Student: Which surface of the target does the binder cover? The target is a bacterial hemerythrin: MKTEFFPWKEEYSVKVKEIDDQHKVLIKLLNKLYDAFMKKEHSTIIGDIIQELTDYASYHFGTEEKYFKRFNYKESEKHLSEHKIFTEKVNEFKKEYEKNKSALTFTIINFLRDWLKNHILISDKKYSDFFAQNGIK

The starting design is a 91-residue minibinder: SRDFDAALEFAEYAERVELSEEDFEFLYDALALLLDVLRSDNPRPAMRKLVRYIRRNRGKADRVMDRIMSSGDRRLRRLARYFVRYIRRNQ

Backbone model:
Amino acid sequence: MKTEFFPWKEEYSVKVKEIDDQHKVLIKLLNKLYDAFMKKEHSTIIGDIIQELTDYASYHFGTEEKYFKRFNYKESEKHLSEHKIFTEKVNEFKKEYEKNKSALTFTIINFLRDWLKNHILISDKKYSDFFAQNGIK
Amino acid sequence: SRDFDAALEFAEYAERVELSEEDFEFLYDALALLLDVLRSDNPRPAMRKLVRYIRRNRGKADRVMDRIMSSGDRRLRRLARYFVRYIRRNQ
Repeated sequence: MKTEFFPWKEEYSVKVKEIDDQHKVLIKLLNKLYDAFMKKEHSTIIGDIIQELTDYASYHFGTEEKYFKRFNYKESEKHLSEHKIFTEKVNEFKKEYEKNKSALTFTIINFLRDWLKNHILISDKKYSDFFAQNGIK
Repeated sequence: SRDFDAALEFAEYAERVELSEEDFEFLYDALALLLDVLRSDNPRPAMRKLVRYIRRNRGKADRVMDRIMSSGDRRLRRLARYFVRYIRRNQ
């Protein structure tokens, strides 16, 4: 049995099932990208995974932003700027990969994992108590 | 694990070294096998594959190591030494 490139850990939970489930999907997609990279999968397969990751990240950020607006989360501006930075980086990577299959590198895949992990553990954890106070479970 | 994360860092630095296409392919495959060793609950089958792969490709392995150790990147050289020792200890 192999440990995942990015394993889910219970410490990543923000105590909101919908958000935790979406984080698990993002982590799963990133693990799928890593495995495809290591197996030297065909560029069409890798391109589809990159597209899936891009689309799901946008969907997930939209879910968080909806809750931030509904409940007037005070830290939302800083949180949204992190979403923008990640979205821009992933879209840039997607465009580069479409032009050149060598754009998938250990550098970019480590960046994606480290960014997502830190975002969940630091930024997303900050809203956990706020969402609970507003009855979001 | 810490060793798995260190190997991912090693891979990031090593991919920047200028190599022939043949030598880069060896490096990539060897790194992939090393990462398999380091993320496996039972690493012995993966370690045997890594050692056999290096042995069968000794010329490529020597060239790649020479290029890494000649690099100006101290972090890369340190990581390379660490994983050479790791492989030697655990084969």

Tutor: Its first two helices lie across the target's N-terminal loop and two helical stretches, one around Phe37 and the other running from Phe106 to Arg113. All structures and binding effects here are computed by a model rather than measured.

Student: The binder's Phe4 rests on the target's Phe5, and its Asp5 forms a salt bridge with the target's Arg113. Is Phe4→Leu + Asp5→Ser predicted to bind worse than the starting design?

Tutor: Yes, far worse. The model finds no reliable placement for the binder. Losing an aromatic contact, a charge pair or both could be responsible.

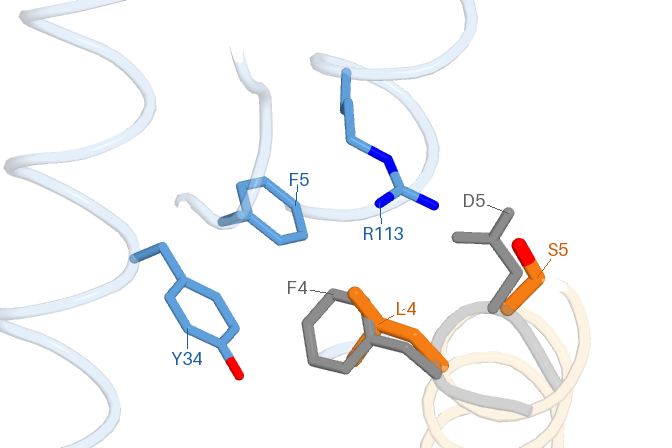
Phe4→Leu + Asp5→Ser, overlaid on the starting pose near the target's Phe5, Tyr34 and Arg113, with old side chains gray, new ones orange and target residues blue. Only one of the repeated predictions is pictured each time, with dashes for its possible hydrogen bonds; a bond that most other predictions lack is treated as absent in the text.

Student: The binder's Glu15, in helix 1, hydrogen-bonds to the target's Thr107 and the backbone of Phe106 and Thr107. If we make Asp5→Ser + Glu15→Asp, again changing Arg113's partner, do we lose predicted affinity?

Tutor: Yes, it falls sharply, and the binding mode is uncertain. Aspartate keeps the charge but may be too short to reach that backbone, though Ser5 could also account for the loss.

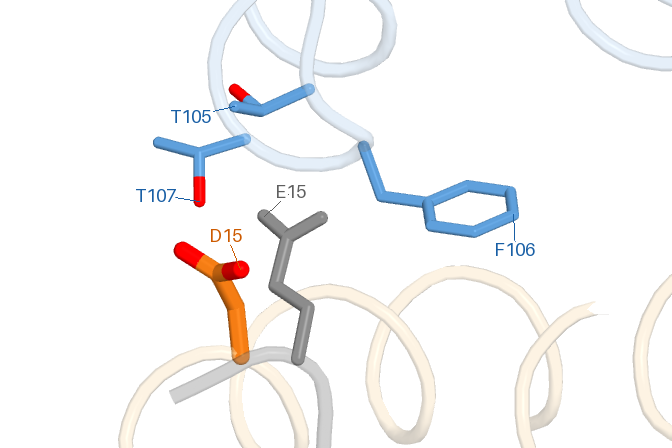
Glu15→Asp, overlaid on the starting pose near the target's Thr105, Phe106 and Thr107.

Student: The binder's Ala11 sits against the target's Phe106. Explain whether Ala11→Phe gains or loses affinity.

Tutor: It is predicted to lose a great deal, and no convincing complex emerges. Helix 1 probably lies too close to Phe106 to admit another ring.

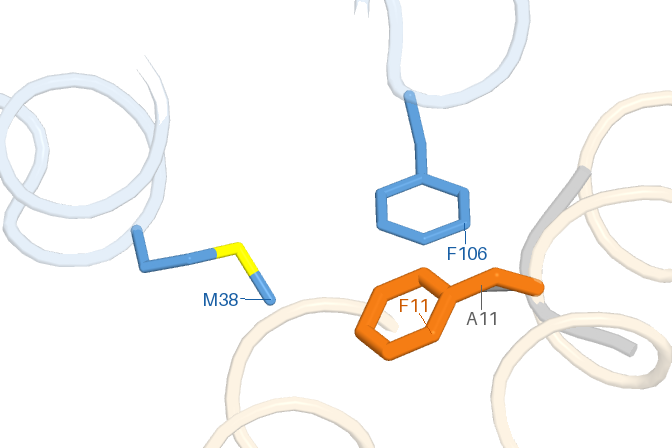
Ala11→Phe beside the target's Met38 and Phe106.

Student: In helix 2, the binder's Tyr28 contacts the target's Phe37, Lys40 and Phe106 and hydrogen-bonds to the Phe37 backbone. Its Arg75, in helix 5, has no lasting target contact. Is Tyr28→His + Arg75→Glu worse at binding?

Tutor: No, it is predicted to be better and becomes the running best. His28 keeps only the Lys40 contact, Glu75 stays off the interface, and the binder's Phe24 now meets the target's Ser102. The smaller ring may let helix 2 settle differently, but the contacts don't clearly explain the gain or separate the mutations.

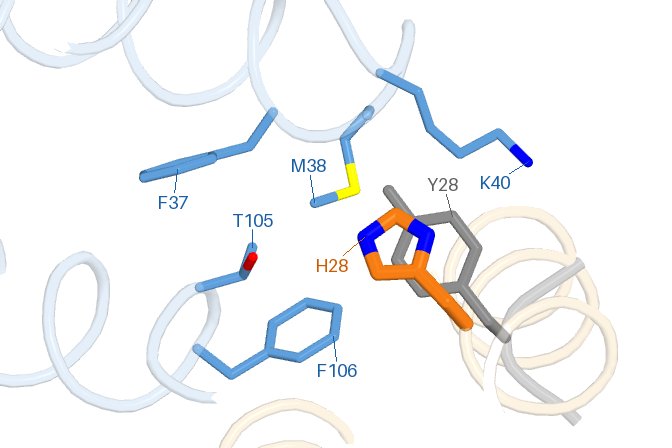
Tyr28→His with the target's Phe37, Met38, Lys40, Thr105 and Phe106.

Student: The binder's Leu8 touches the target's Phe5 and Arg113, with a backbone hydrogen bond to Asn110. Its loop residue Asp41 bonds backbone to backbone with the target's Met1. If we make Leu8→Met + Asp41→Gln, do we lose affinity?

Tutor: No, predicted affinity is about the same, so the running best stands. Met8 additionally reaches the target's Tyr34, Phe106 and Ile109, and Gln41 keeps the backbone bond, which needs no particular side chain. The binder's Arg39 loses its salt bridge to the target's Asp35, so gains and losses may cancel.

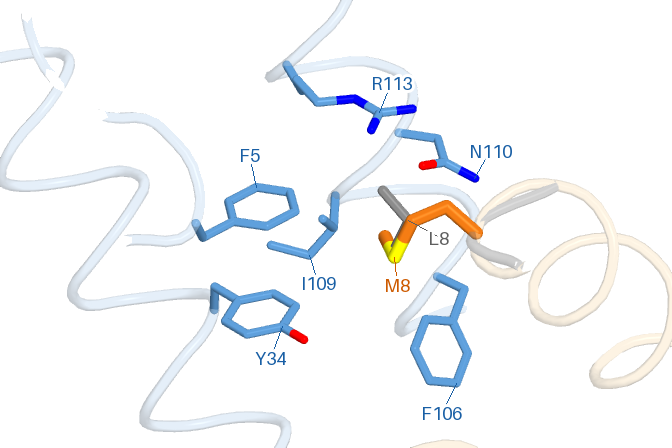
Leu8→Met among the target's Phe5, Tyr34, Phe106, Ile109, Asn110 and Arg113.

Student: The binder's Glu21, early in helix 2, makes no consistent target contact. Does Glu21→Pro gain or lose affinity?

Tutor: It loses affinity in the prediction. Pro21 doesn't touch the target either, but helix 2 picks up contacts while helix 1 gives some up, including Leu8's with the target's Arg113. Proline restricts the backbone, so it may shift how the two helices sit.

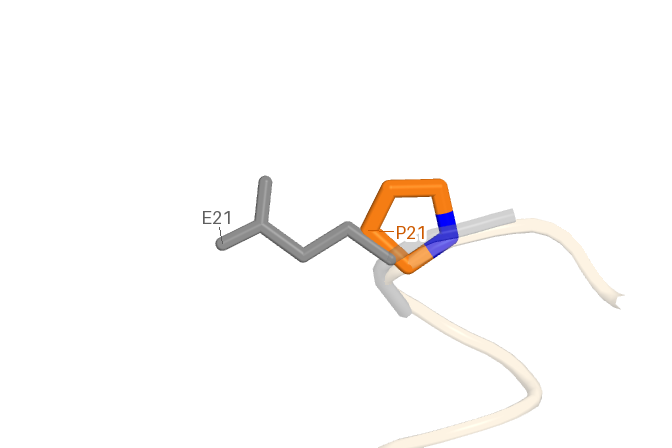
Glu21→Pro, with no target residue close enough to be drawn.

Student: The binder's Glu15 lies along the target's Ala103 to Phe106 and hydrogen-bonds to the backbone from Thr105 to Thr107. Its Phe24 touches the target's Ser102. Is Glu15→Asn + Phe24→Tyr worse than the running best?

Tutor: Yes, predicted binding is much worse. Asn15 only grazes Thr105 and Thr107, and Tyr24 has no stable contact. A carboxylate suits the exposed backbone NH groups at the start of a helix, so a shorter, neutral side chain at 15 is the likelier cause, though it isn't isolated.

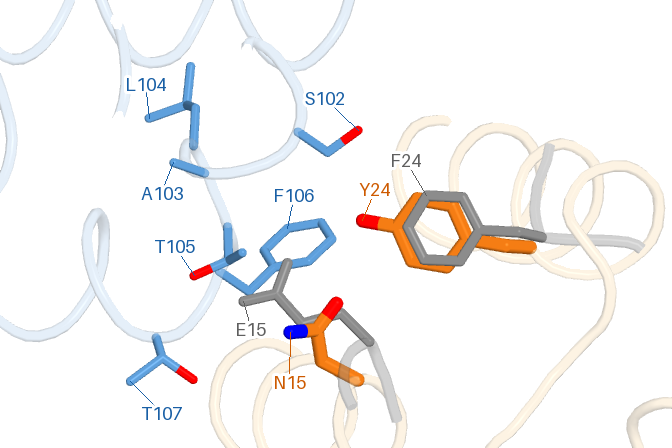
Glu15→Asn + Phe24→Tyr along the target's Ser102 to Thr107.

Student: The binder's Ala11 and Leu35 both lean on the target's Phe106. If we make Ala11→Val + Leu35→Met, do we lose affinity?

Tutor: Yes, the predicted loss is large, with no trustworthy pose. Branched valine may crowd Phe106, as phenylalanine seems to at this position, but Met35 could contribute too.

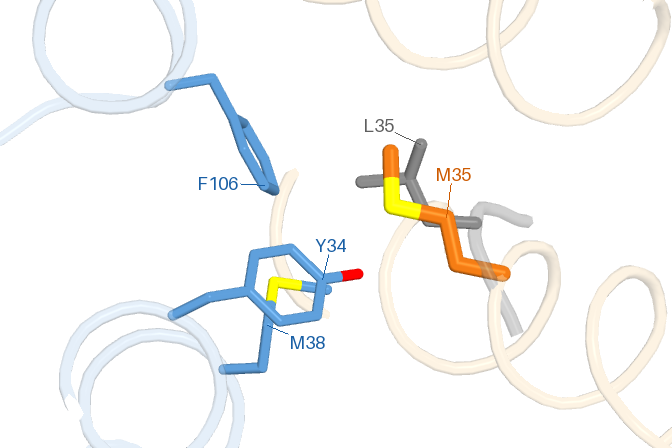
Leu35→Met near the target's Tyr34, Met38 and Phe106.

Student: The binder's Glu25 pairs with the target's Lys40 in the starting design but has no persistent contact in the running best. Explain whether Glu25→Asp gains or loses affinity.

Tutor: It gains predicted affinity and is carried forward. Asp25 just brushes Lys40 and the binder's His28 gains a hydrogen bond to the target's Phe37 backbone, while its Arg39 loses the target's Tyr34 and Asp35. A small adjustment of helix 2 may matter more than the faint direct contact.

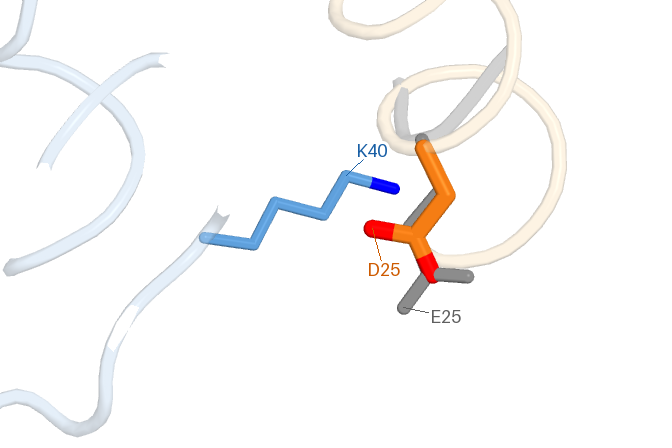
Glu25→Asp beside the target's Lys40.

Student: Take that Asp25 near the target's Lys40, and the binder's Asp5, paired with the target's Arg113. Is Asp5→Gly + Asp25→Asn worse at binding?

Tutor: Yes, far worse in the model. Asn25 still skims Lys40, but Gly5 has no salt bridge, and helix 1 sheds other contacts. Both mutations remove a negative charge near a positive one, and glycine may also loosen the helix.

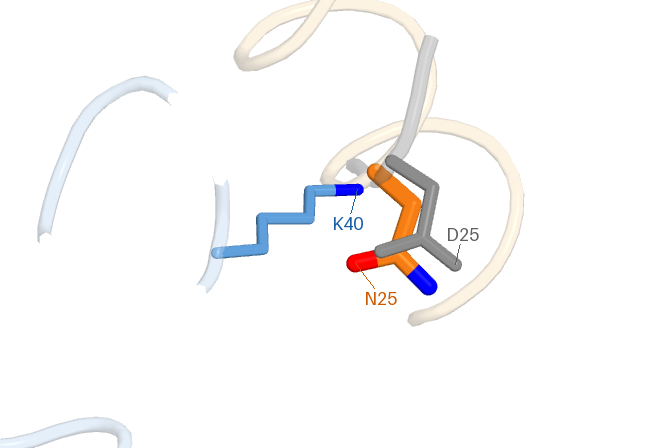
Asp25→Asn beside the target's Lys40.

Student: The binder's Glu18, in a loop, has no regular target contact, and its Phe24 touches the target's Ser102. If we make Glu18→Val + Phe24→Arg, do we lose affinity?

Tutor: No, we gain it in the prediction, and this candidate becomes the running best. Neither new residue holds a target contact. The binder's His28 now presses on the target's Phe37 and bonds to the Met38 backbone, and its Ala32 meets Met38, while helix 1 loses some contacts. The benefit looks indirect and could come from either mutation.

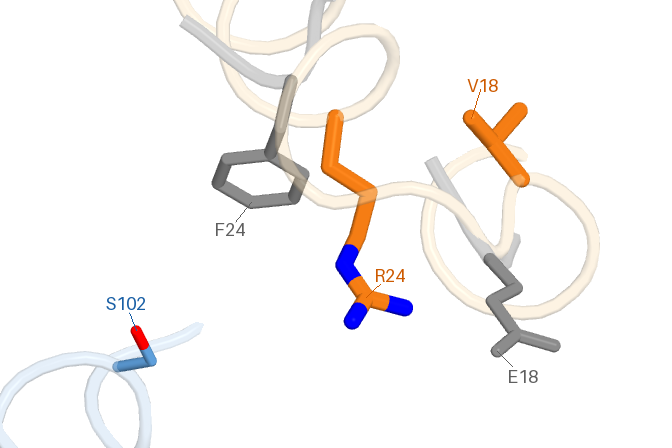
Glu18→Val + Phe24→Arg, with the target's Ser102.

Student: The binder's Asp36, in helix 2, lies against the target's Lys2 in a salt bridge. Does Asp36→Thr gain or lose affinity?

Tutor: It loses heavily in the prediction. Thr36 no longer holds Lys2, and the binder's Phe4 and Asp41 lose the target's Phe5 and Met1. This suggests that the charge pair helps secure the target's whole N-terminal loop.

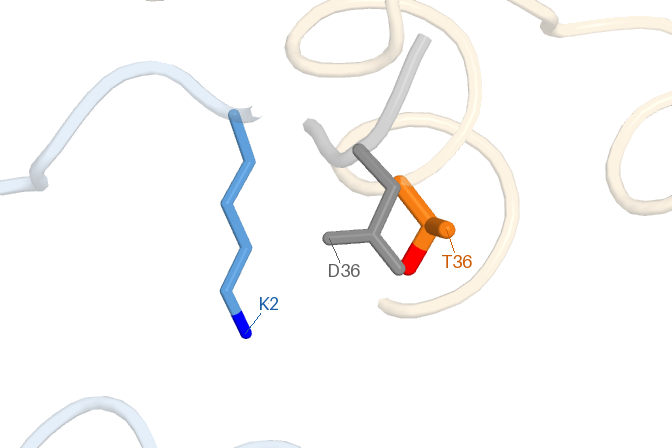
Asp36→Thr beside the target's Lys2.

Student: The binder's Leu8 now touches the target's Phe5 and bonds to Asn110. Its Arg39 hydrogen-bonds to the target's Thr3 and pairs with Asp35, but sits close to the positive Lys2. Is Leu8→Met + Arg39→Gln worse than the running best?

Tutor: No, it is predicted to be better, and both mutations are kept. Met8 spans the target's Phe5, Tyr34, Phe106 and Asn110. Gln39 keeps the Thr3 bonds, adds one to Tyr34 and removes the like charge beside Lys2, at the cost of the Asp35 bridge. Since Met8 brings no net gain in the earlier candidate, Gln39 may matter more, but the backgrounds differ.

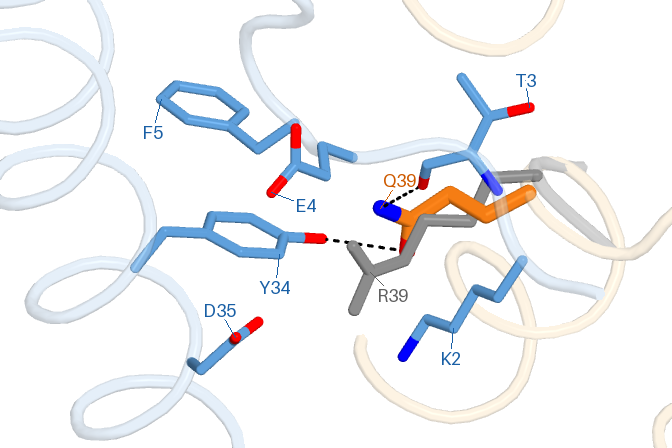
Arg39→Gln with the target's Lys2 to Phe5, Tyr34 and Asp35.

Student: The binder's Met8 sits among those aromatic rings, while its Leu35 now only lightly touches the target's Tyr34, Met38 and Phe106. If we make Met8→Thr + Leu35→Tyr, do we lose affinity?

Tutor: Yes, predicted affinity drops steeply, and the model cannot place the binder with confidence. Threonine may be too short and polar for a site that accepts leucine or methionine, and tyrosine may be too bulky at 35.

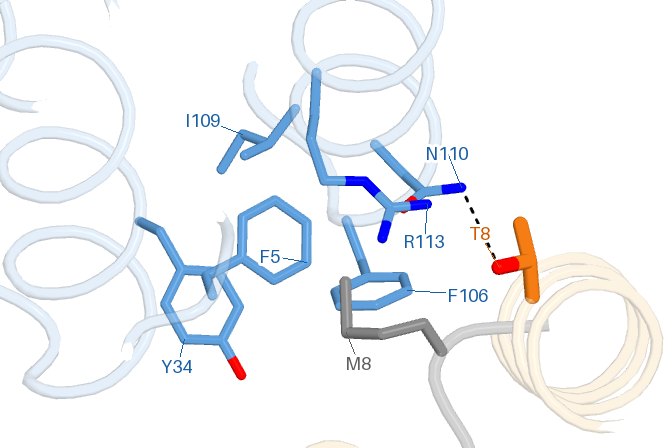
Met8→Thr among the target's Phe5, Tyr34, Phe106, Ile109, Asn110 and Arg113.

Student: The binder's Gln39 touches the target's Lys2 and hydrogen-bonds to Thr3 and Tyr34. Explain whether Gln39→Met gains or loses affinity.

Tutor: It loses predicted affinity. Met39 contacts Lys2 and Tyr34 and keeps its own backbone bonds to Thr3, but the side-chain hydrogen bonds are gone. Both residues are neutral and similar in size, so the amide probably makes the difference.

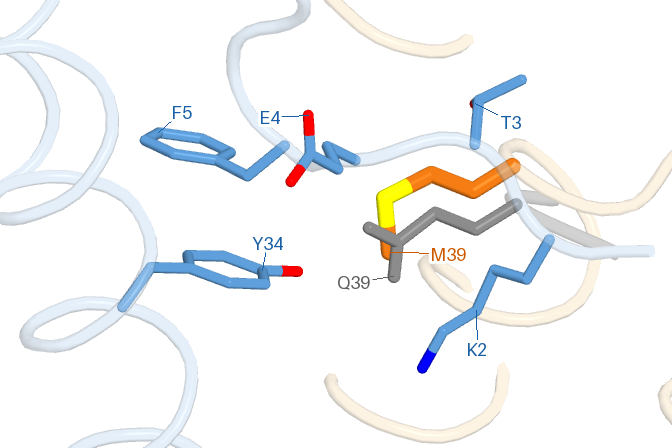
Gln39→Met with the target's Lys2 to Phe5 and Tyr34.

Student: The binder's Glu15 still bonds to the target's Phe106 and Thr107, and its Ala32 touches the target's Met38. Is Glu15→Tyr + Ala32→Tyr worse at binding?

Tutor: Yes, it is predicted to be much worse. Tyr15 lies on Thr105 and Phe106 without the hydrogen bonds, Tyr32 still touches Met38, and the binder's Gln39 loses its bond to the target's Tyr34. Ring contact apparently cannot replace the carboxylate, although bulk at 32 may share the blame.

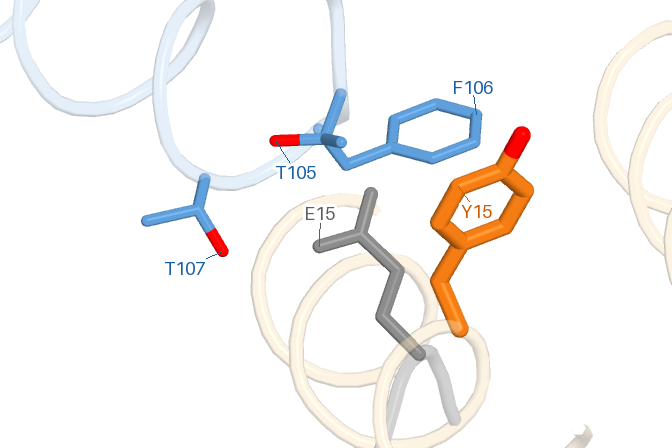
Glu15→Tyr beside the target's Thr105, Phe106 and Thr107.

Student: Which design is best overall?

Tutor: The one carrying Leu8→Met + Glu18→Val + Phe24→Arg + Glu25→Asp + Tyr28→His + Arg39→Gln + Arg75→Glu. It has a confidently modelled interface and is predicted to bind far better than the start: SRDFDAAMEFAEYAERVVLSEEDRDFLHDALALLLDVLQSDNPRPAMRKLVRYIRRNRGKADRVMDRIMSSGDRELRRLARYFVRYIRRNQ

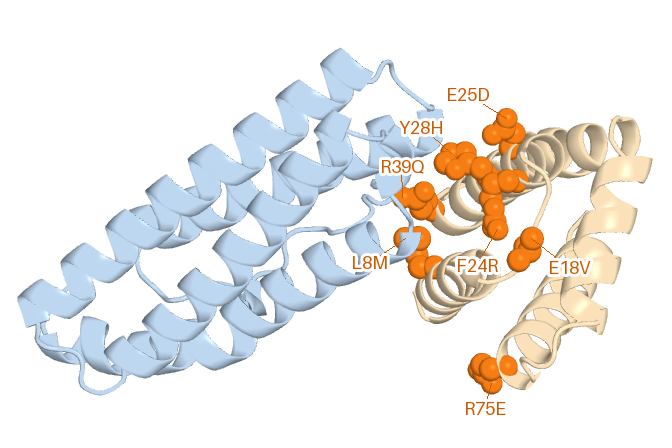
The final complex, with the target pale blue, the binder pale orange and side chains that differ from the start as orange spheres.

Student: What does this target want from a binder?

Tutor: On helix 1, the predictions favor a long hydrophobic side chain at 8 among the target's aromatic rings, and a small alanine at 11 against Phe106. They also favor Glu15 at the target's Phe106 and Thr107 backbone and Asp5 facing Arg113, although those two are only ever changed alongside other mutations.

On helix 2, they favor Asp36 for the target's Lys2, a neutral amide at 39 for Thr3 and Tyr34, and Asp25 near Lys40. Less certainly, they favor His28 along the target's Phe37 and Met38 backbone.

They argue against bulk at 11, proline at 21 and trading hydrogen bonds or charge pairs for hydrophobic contact, and more tentatively against large rings at 32 and 35.